# Shaping a minibinder against glycine cleavage system H protein

The starting design was an 81-residue helical minibinder, modelled with its first helix lying against strands and loops of a bacterial glycine cleavage system H protein. All structures and effects on binding described here were computational predictions, not measurements.

Target sequence: MSDKKYSREHEWVETGADGIATIGITVHAQDALGDVVFVDLPEVGRVLAAGEVAGVVESVKAAADVYAPLSGEVTEVNEGLRNDPSLANSDPLGAGWFFRVRPSAPDEFGTLLDEPGYAEFVKSAS

Starting binder sequence: SYTPEELIIIYILKFRQRWYYSRRGMPEEEFERELREIVRELREEHGVNISFKELLEIMLERVEKRDPEMARMVRKLLARQ

In silico complex, binder last:
């Protein structure tokens, strides 16, 4: 079972052994966007509040804000994604990650959906 | 396959990505030159006929709210048309 958690804004979150959370967009999100051509990623060192706009992803069809699913400081952004935005389509759950944060509010993890909960959320929202 | 309108948007978004990748911004003359090259390329490679002014207008609509610095550059060029 994947340890990924999900926001209702269609971001995934996966925490490494070091406690750093990696964030990207879900398979559902990239499918709805279509071919991603442009990404705007947060600046390293920025302190985010949960629910704050952290970045932007744009395709031919749509532009979407990428929200911070957790409060924390941005520790890293995916320069590979900045150089090749199509990674968000081809490998959204892996190489297509967006940014990493050091979480500052551990209780926020309880607000995120697990994989079955996210699947049900997507199904009910369609 | 993409419609003519979609192709224009693709070229605009790819230009935005190059703009952000530069990290130093692009001199105004280079900014204009690259956009005029997009007009030429759309015509020659795709048969899409769009004027430089029309490209700038579409671009401004797309970036006005999301990219104030680029919007400022586009408005400056539009004022000269």
């Amino acid at each position: 079972m994947s340890d990924k958690k999900y926001s209702r804004e269609h971001e995934w979150v996966e925490t490494g052994a070091d406690g750093i959370a990696t964030i990207g967009i879900t398979v559902h999100a990239q499918d709805a966007l279509g071919d991603v051509v442009f990404v705007d990623l947060p600046e390293v060192g920025r302190v985010l509040a949960a629910g704050e706009v952290a970045g932007v992803v744009e395709s031919v069809k749509a532009a979407a804000d990428v929200y911070a699913p957790l409060s924390g400081e941005v520790t890293e952004v995916n320069e590979g994604l900045r150089n090749d935005p199509s990674l968000a389509n081809s490998d959204p759950l892996g190489a297509g990650w967006f940014f990493r944060v050091r979480p500052s509010a551990p209780d926020e993890f309880g607000t995120l959906l697990d994989e079955p909960g996210y699947a049900e959320f997507v199904k009910s929202a369609s | 396959s993409y419609t003519p309108e979609e192709l224009i948007i693709i070229y605009i978004l790819k230009f935005r990505q190059r703009w952000y990748y530069s990290r130093r911004g692009m001199p105004e003359e280079e900014f204009e030159r690259e956009l005029r090259e997009i007009v030429r390329e759309l015509r020659e490679e795709h048969g899409v006929n769009i004027s430089f002014k029309e490209l700038l207008e579409i671009m401004l609509e797309r970036v006005e709210k999301r990219d104030p610095e680029m919007a400022r550059m586009v408005r400056k060029l539009l004022a000269r048309q």

Along that helix, Glu6, Ile9 and Ile10 gathered around target Val60, while Leu13, Lys14, Arg16, Gln17 and Tyr20 covered the region around target Val37 and Phe38. The binder's Arg16, Arg62 and Arg66 converged on target Glu58, and its Tyr2 hydrogen-bonded to target Asp35. Each step mutated the baseline, meaning the best binder so far, and was judged against it.

## Step 1. Glu6Pro

Glu6, which rested against target Val60, became proline. The variant showed reduced predicted binding and could not be placed confidently on the target. Proline lacks a backbone amide hydrogen and restricts backbone geometry, so it may have distorted the start of the helix.

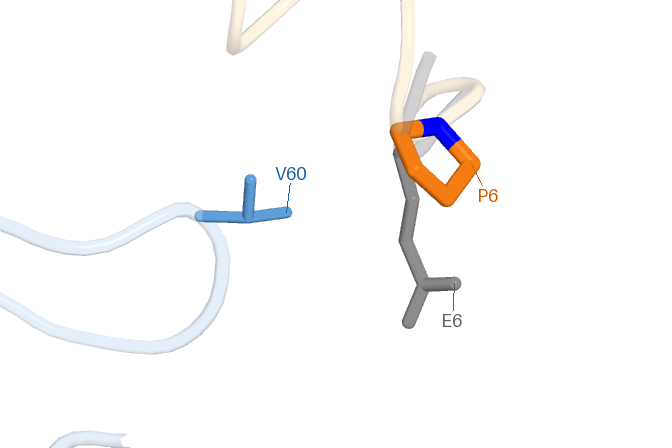
Glu6Pro beside target Val60, with the old side chain gray, the new one orange and the target blue. These views use one predicted model apiece and draw its polar contacts as dashes; the discussion ignores those that don't recur across predictions.

## Step 2. Leu13Trp

Leu13, nestled against target Val37, Glu58 and Ser59, became tryptophan. The binder's predicted hold was looser. No reliable arrangement emerged, possibly because the large indole ring did not fit the space leucine had filled.

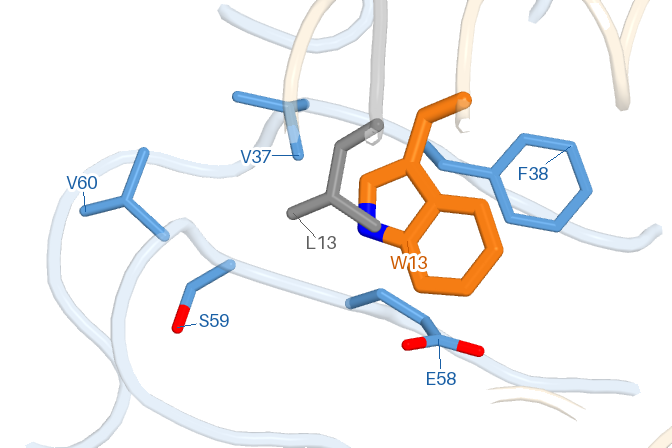
Leu13Trp with target Val37, Phe38, Glu58, Ser59 and Val60.

## Step 3. Leu13Glu

The same leucine was exchanged for glutamate, which is closer in size but charged. This mutation was expected to weaken the complex, and the binder's position became uncertain. Burying a carboxylate beside target Val37 and the acidic Glu58 would probably be costly.

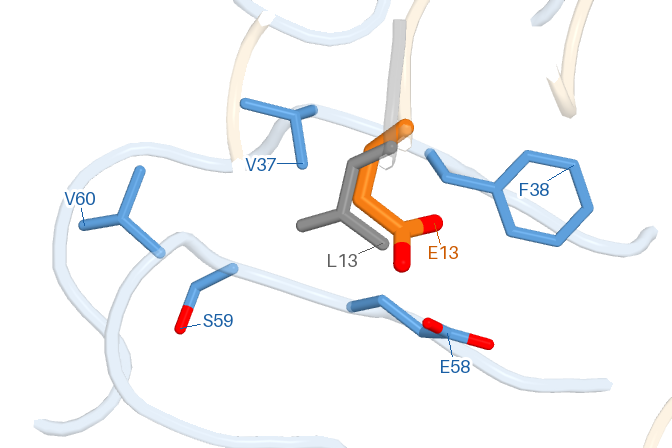
Leu13Glu amid target Val37, Phe38 and Glu58 to Val60.

## Step 4. Arg62Phe

Phenylalanine replaced Arg62, a third-helix residue that formed a salt bridge with target Glu58 and hydrogen-bonded to the backbone of target Ser59. Predicted binding fell, with no dependable picture of the new contacts. A phenyl ring can make neither polar interaction, which plausibly accounted for the loss.

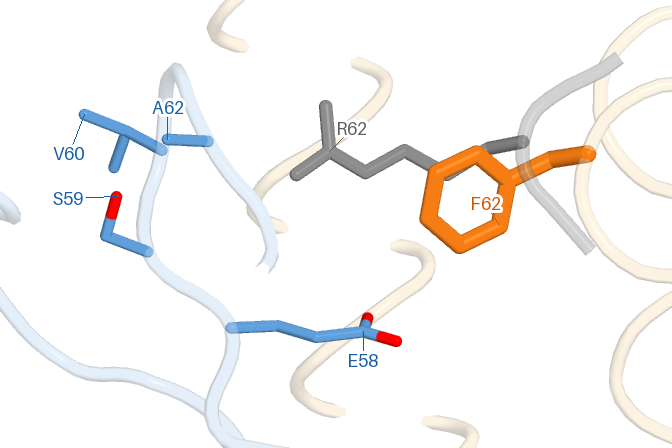
Arg62Phe near target Glu58, Ser59, Val60 and Ala62.

## Step 5. Tyr21Ala

Tyr21, on the first helix and without a consistent target contact, was trimmed to alanine. The modelled hold was neither tighter nor looser, so the baseline kept tyrosine. Alanine only grazed target Asn83, and the ring had apparently contributed little in this design.

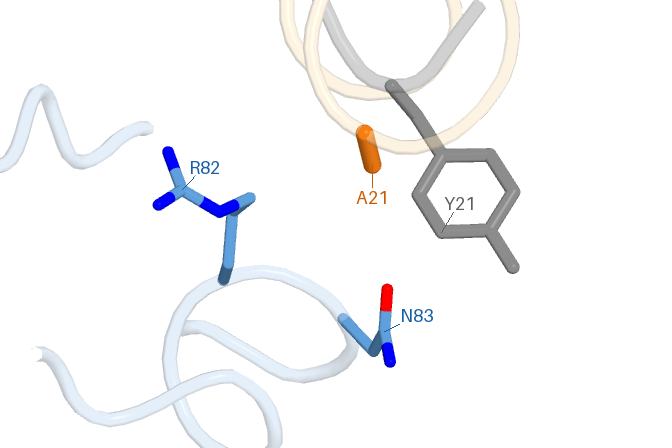
Tyr21Ala beside target Arg82 and Asn83.

## Step 6. Tyr20Trp

Tyr20, lying against target Phe38 and Asp40, became tryptophan. The mutation was expected to leave the complex essentially unchanged and was not kept. Tryptophan preserved that packing and added a hydrogen bond to Asp40. Elsewhere, binder Tyr21 gained a hydrogen bond to target Arg82, while binder Gln17 lost touch with target Pro85. Extra hydrogen bonds need not help, since polar groups give up water to form them.

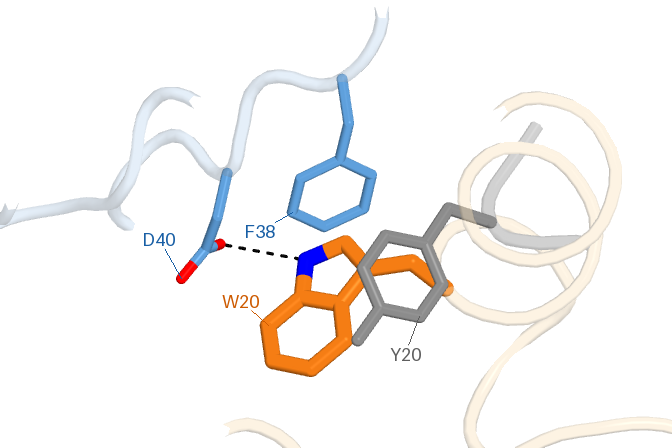
Tyr20Trp with target Phe38 and Asp40.

## Step 7. Leu13Ile

Leu13, in its niche by target Val37, Glu58 and Ser59, became its isomer isoleucine. The variant showed reduced computed binding and no clear placement. With size and hydrophobicity nearly conserved, shape was the likely cause: isoleucine branches closer to the backbone.

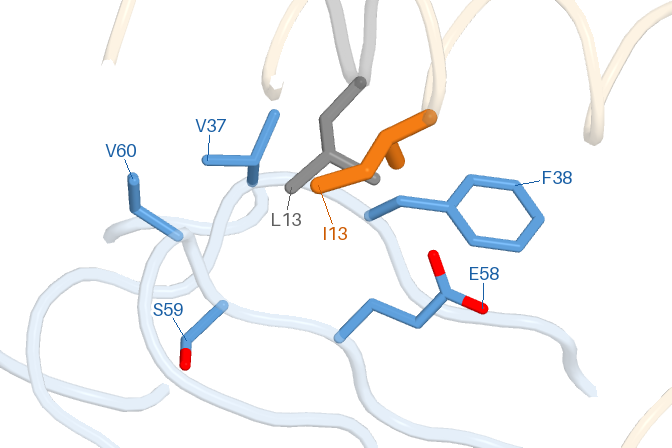
Leu13Ile among target Val37, Phe38 and Glu58 to Val60.

## Step 8. Leu13Arg and Arg23Tyr

Leu13 became arginine in that same niche, while Arg23, a loop residue with no regular target partner, became tyrosine. The predicted hold loosened, and the docking was unreliable. The other Leu13 variants made that position the likelier culprit, although this pair did not separate the effects.

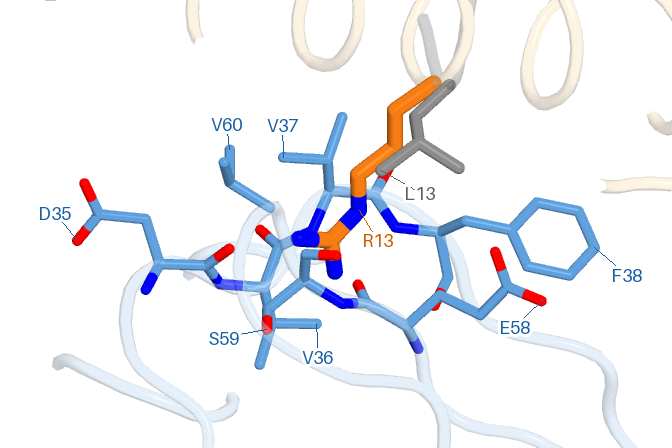
Leu13Arg, with the variant overlaid on the earlier design's pose, near target Val37, Phe38, Glu58 and Ser59.

## Step 9. Arg16Gln and Tyr20Val

Arg16 became glutamine and Tyr20 became valine. Both had touched target Phe38, with Arg16 also pairing with target Glu58 and Tyr20 meeting target Asp40. Together the mutations were expected to weaken the complex, whose geometry was left uncertain. Losing the salt bridge, reducing the cover over Phe38, or both could have been responsible.

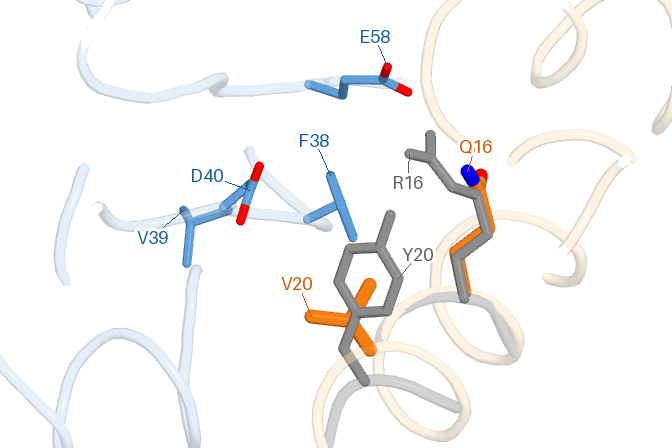
Arg16Gln and Tyr20Val, superimposed on the earlier design's pose, with target Phe38, Val39, Asp40 and Glu58.

## Step 10. Arg16Ser and Arg66Glu

Serine replaced Arg16, the partner of target Phe38 and Glu58. Glutamate replaced loop residue Arg66, which formed salt bridges with target Glu58 and Asp65 and touched target Ala63. The variant showed reduced predicted binding, without a trustworthy bound structure. Removing positive charges and adding a negative one probably suited this acidic patch poorly, though neither mutation was tested alone.

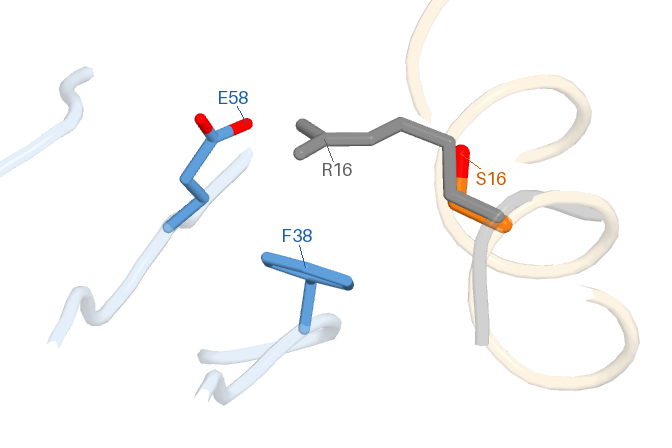
Arg16Ser, with the variant placed on the earlier design's pose, beside target Phe38 and Glu58.

## Step 11. Glu6Phe and Tyr21Thr

Glu6, next to target Val60, became phenylalanine, and Tyr21, lacking a stable contact, became threonine. The computed hold was looser, and no contacts could be assigned with confidence. Alanine's tolerance at position 21 cast suspicion on Glu6Phe, but threonine is a poorer helix former and could also have mattered.

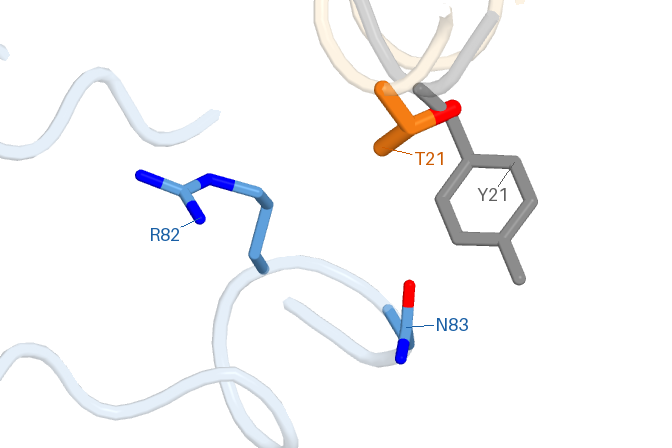
Tyr21Thr near target Arg82 and Asn83.

## Step 12. Tyr20His

Histidine replaced Tyr20, which leaned on target Phe38 and Asp40. The mutation was expected to strengthen the complex, and this variant became the baseline. His20 still met Phe38 but no longer Asp40. A compact ring may have fitted this spot more comfortably than tyrosine or tryptophan, although the contacts alone did not explain the gain.

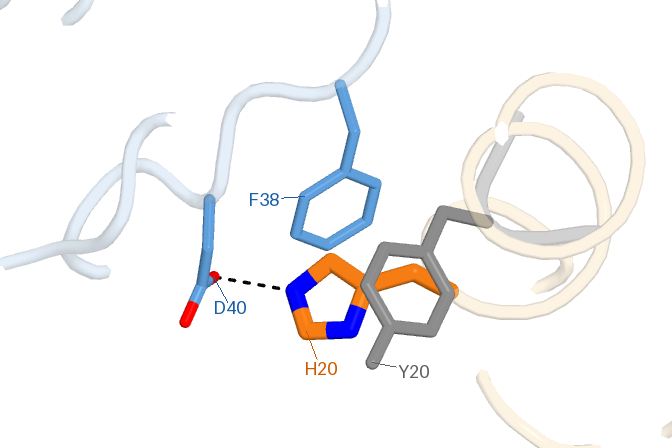
Tyr20His beside target Phe38 and Asp40.

## Step 13. Arg66Phe

Arg66 became phenylalanine. In the His20 baseline, this arginine touched target Ala63 and formed a salt bridge with target Asp65. The variant showed reduced predicted binding and an ill-defined placement. Consistent with step 10, this suggested that positive charge mattered beside Asp65.

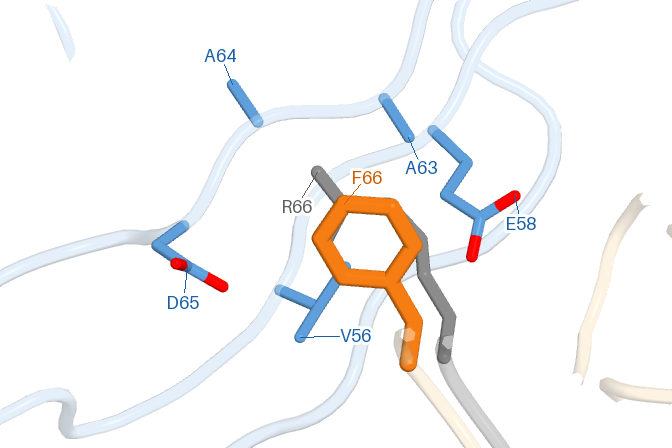
Arg66Phe with target Val56, Glu58, Ala63, Ala64 and Asp65.

## Step 14. Tyr21Leu and Val63Ala

Tyr21 became leucine and Val63 became alanine. In this baseline, Tyr21 lay against target Arg82 and hydrogen-bonded to the backbone of target Val39, whereas Val63, on the third helix, made no lasting target contact. The predicted hold was much tighter, and both mutations joined His20 in the baseline.

Leu21 kept the Arg82 contact without the hydrogen bond, and Ala63 likewise had no regular partner. Leucine may have suited the aliphatic part of Arg82, and alanine may have steadied its helix. Neither mutation could be credited alone.

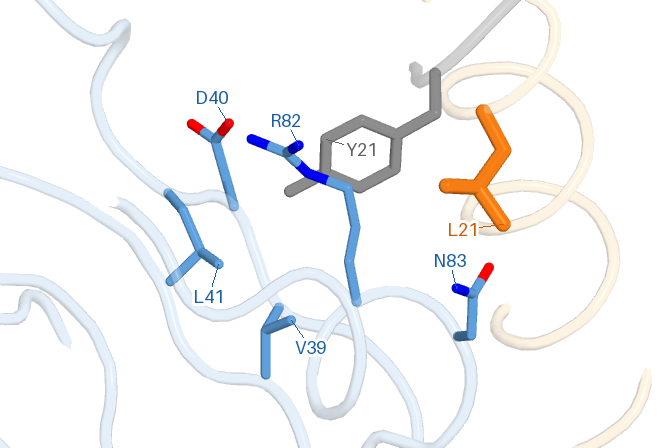
Tyr21Leu among target Val39, Asp40, Leu41, Arg82 and Asn83.

## Step 15. Glu6Lys

Glu6, still against target Val60, became lysine, reversing its charge. This was expected to weaken the complex greatly. Lys6 still reached Val60, but hydrogen bonds disappeared between binder Tyr2 and target Asp35, and between binder Gln17 and the backbone of target Val39. Such widely spaced losses suggested that the helix had shifted, though the local contact did not reveal why.

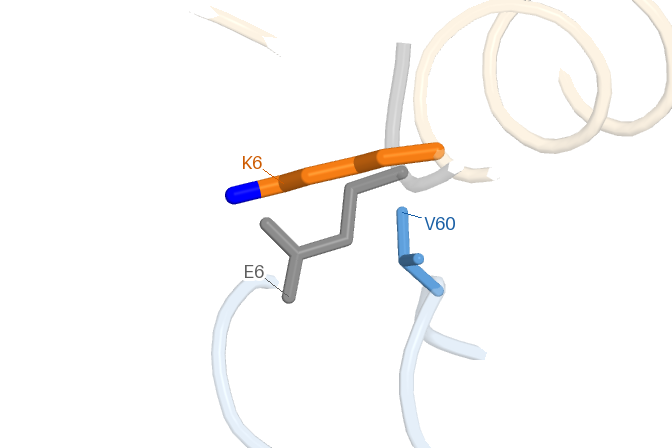
Glu6Lys next to target Val60.

## Step 16. Arg62Leu

Leucine replaced Arg62, which now paired with target Glu58 and hydrogen-bonded to the backbones of target Ser59 and Val60. The modelled hold was looser. Leu62 found no stable partner, binder Glu6 and Ile9 lost Val60, and binder Leu13 lost Ser59. Together with step 4, this suggested that arginine's polar tip secured that stretch of the target in a way hydrophobic side chains could not.

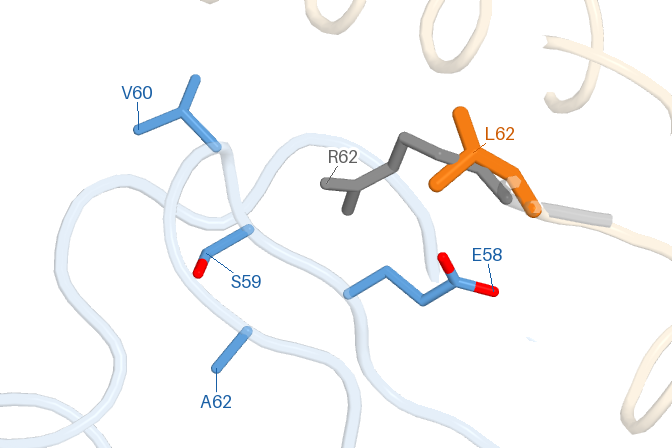
Arg62Leu with target Glu58, Ser59, Val60 and Ala62.

## Step 17. Lys76Glu

Lys76, on the fourth helix and away from the interface, became glutamate. The variant showed improved predicted binding and became the baseline. Glu76 did not engage the target either, so contacts offered no explanation. An indirect effect on the binder's fold or charge balance was possible.

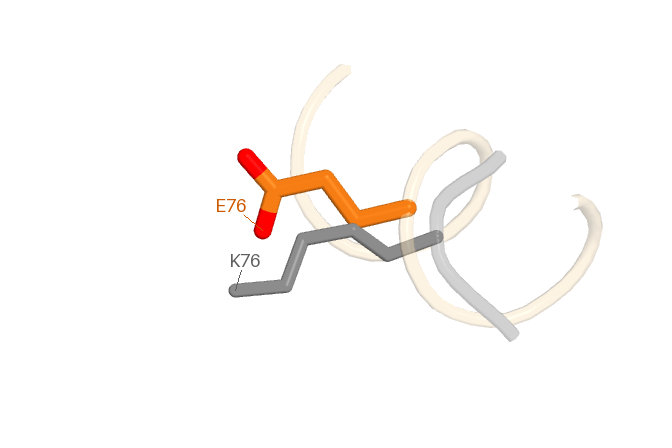
Lys76Glu, with no target residue close enough to draw.

## Step 18. Met26Gln

Met26, a loop residue clear of the target, became glutamine. The mutation was expected to leave the complex about the same and was not retained. Gln26 also stayed out of contact, which probably explained the indifference.

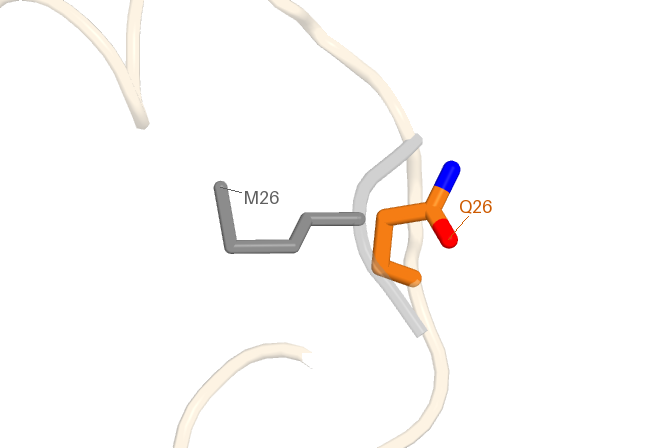
Met26Gln, with no target residue near enough to show.

## The final design

The best design came from step 17 and carried Tyr20His, Tyr21Leu, Val63Ala and Lys76Glu. Its predicted binding was far better than the starting design's, and its interface was modelled with confidence.

Final binder sequence: SYTPEELIIIYILKFRQRWHLSRRGMPEEEFERELREIVRELREEHGVNISFKELLEIMLERAEKRDPEMARMVRELLARQ

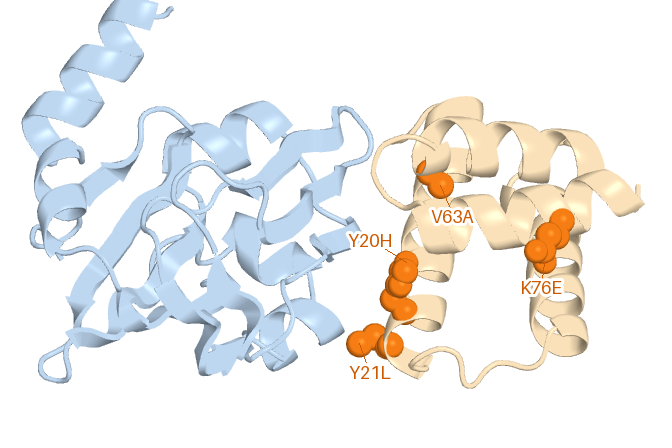
The whole final complex, with the target pale blue, the binder pale orange and side chains differing from the start as orange spheres.

## What this target wants from a binder

The predictions favored a closely fitted first helix centered on Leu13, against target Val37, Phe38, Glu58 and Ser59. Binder Glu6, Ile9 and Ile10 surrounded target Val60, with glutamate preferred among the residues tried at position 6. Binder Gln17 hydrogen-bonded to the target backbone at Val39 and Arg82, and binder Tyr2 to target Asp35, though neither was varied.

They also favored arginines facing the acidic patch: binder Arg16 and Arg62 for target Glu58, and binder Arg66 for target Asp65. At the first helix's far end, histidine did best at position 20, against target Phe38. Leucine at position 21, against target Arg82, was favored together with binder Ala63, and Glu76 helped without direct contact.

The predictions argued against added bulk, charge or altered branching at binder position 13, proline or lysine at position 6, and removing the interface arginines. They did not reward extra hydrogen bonds for their own sake.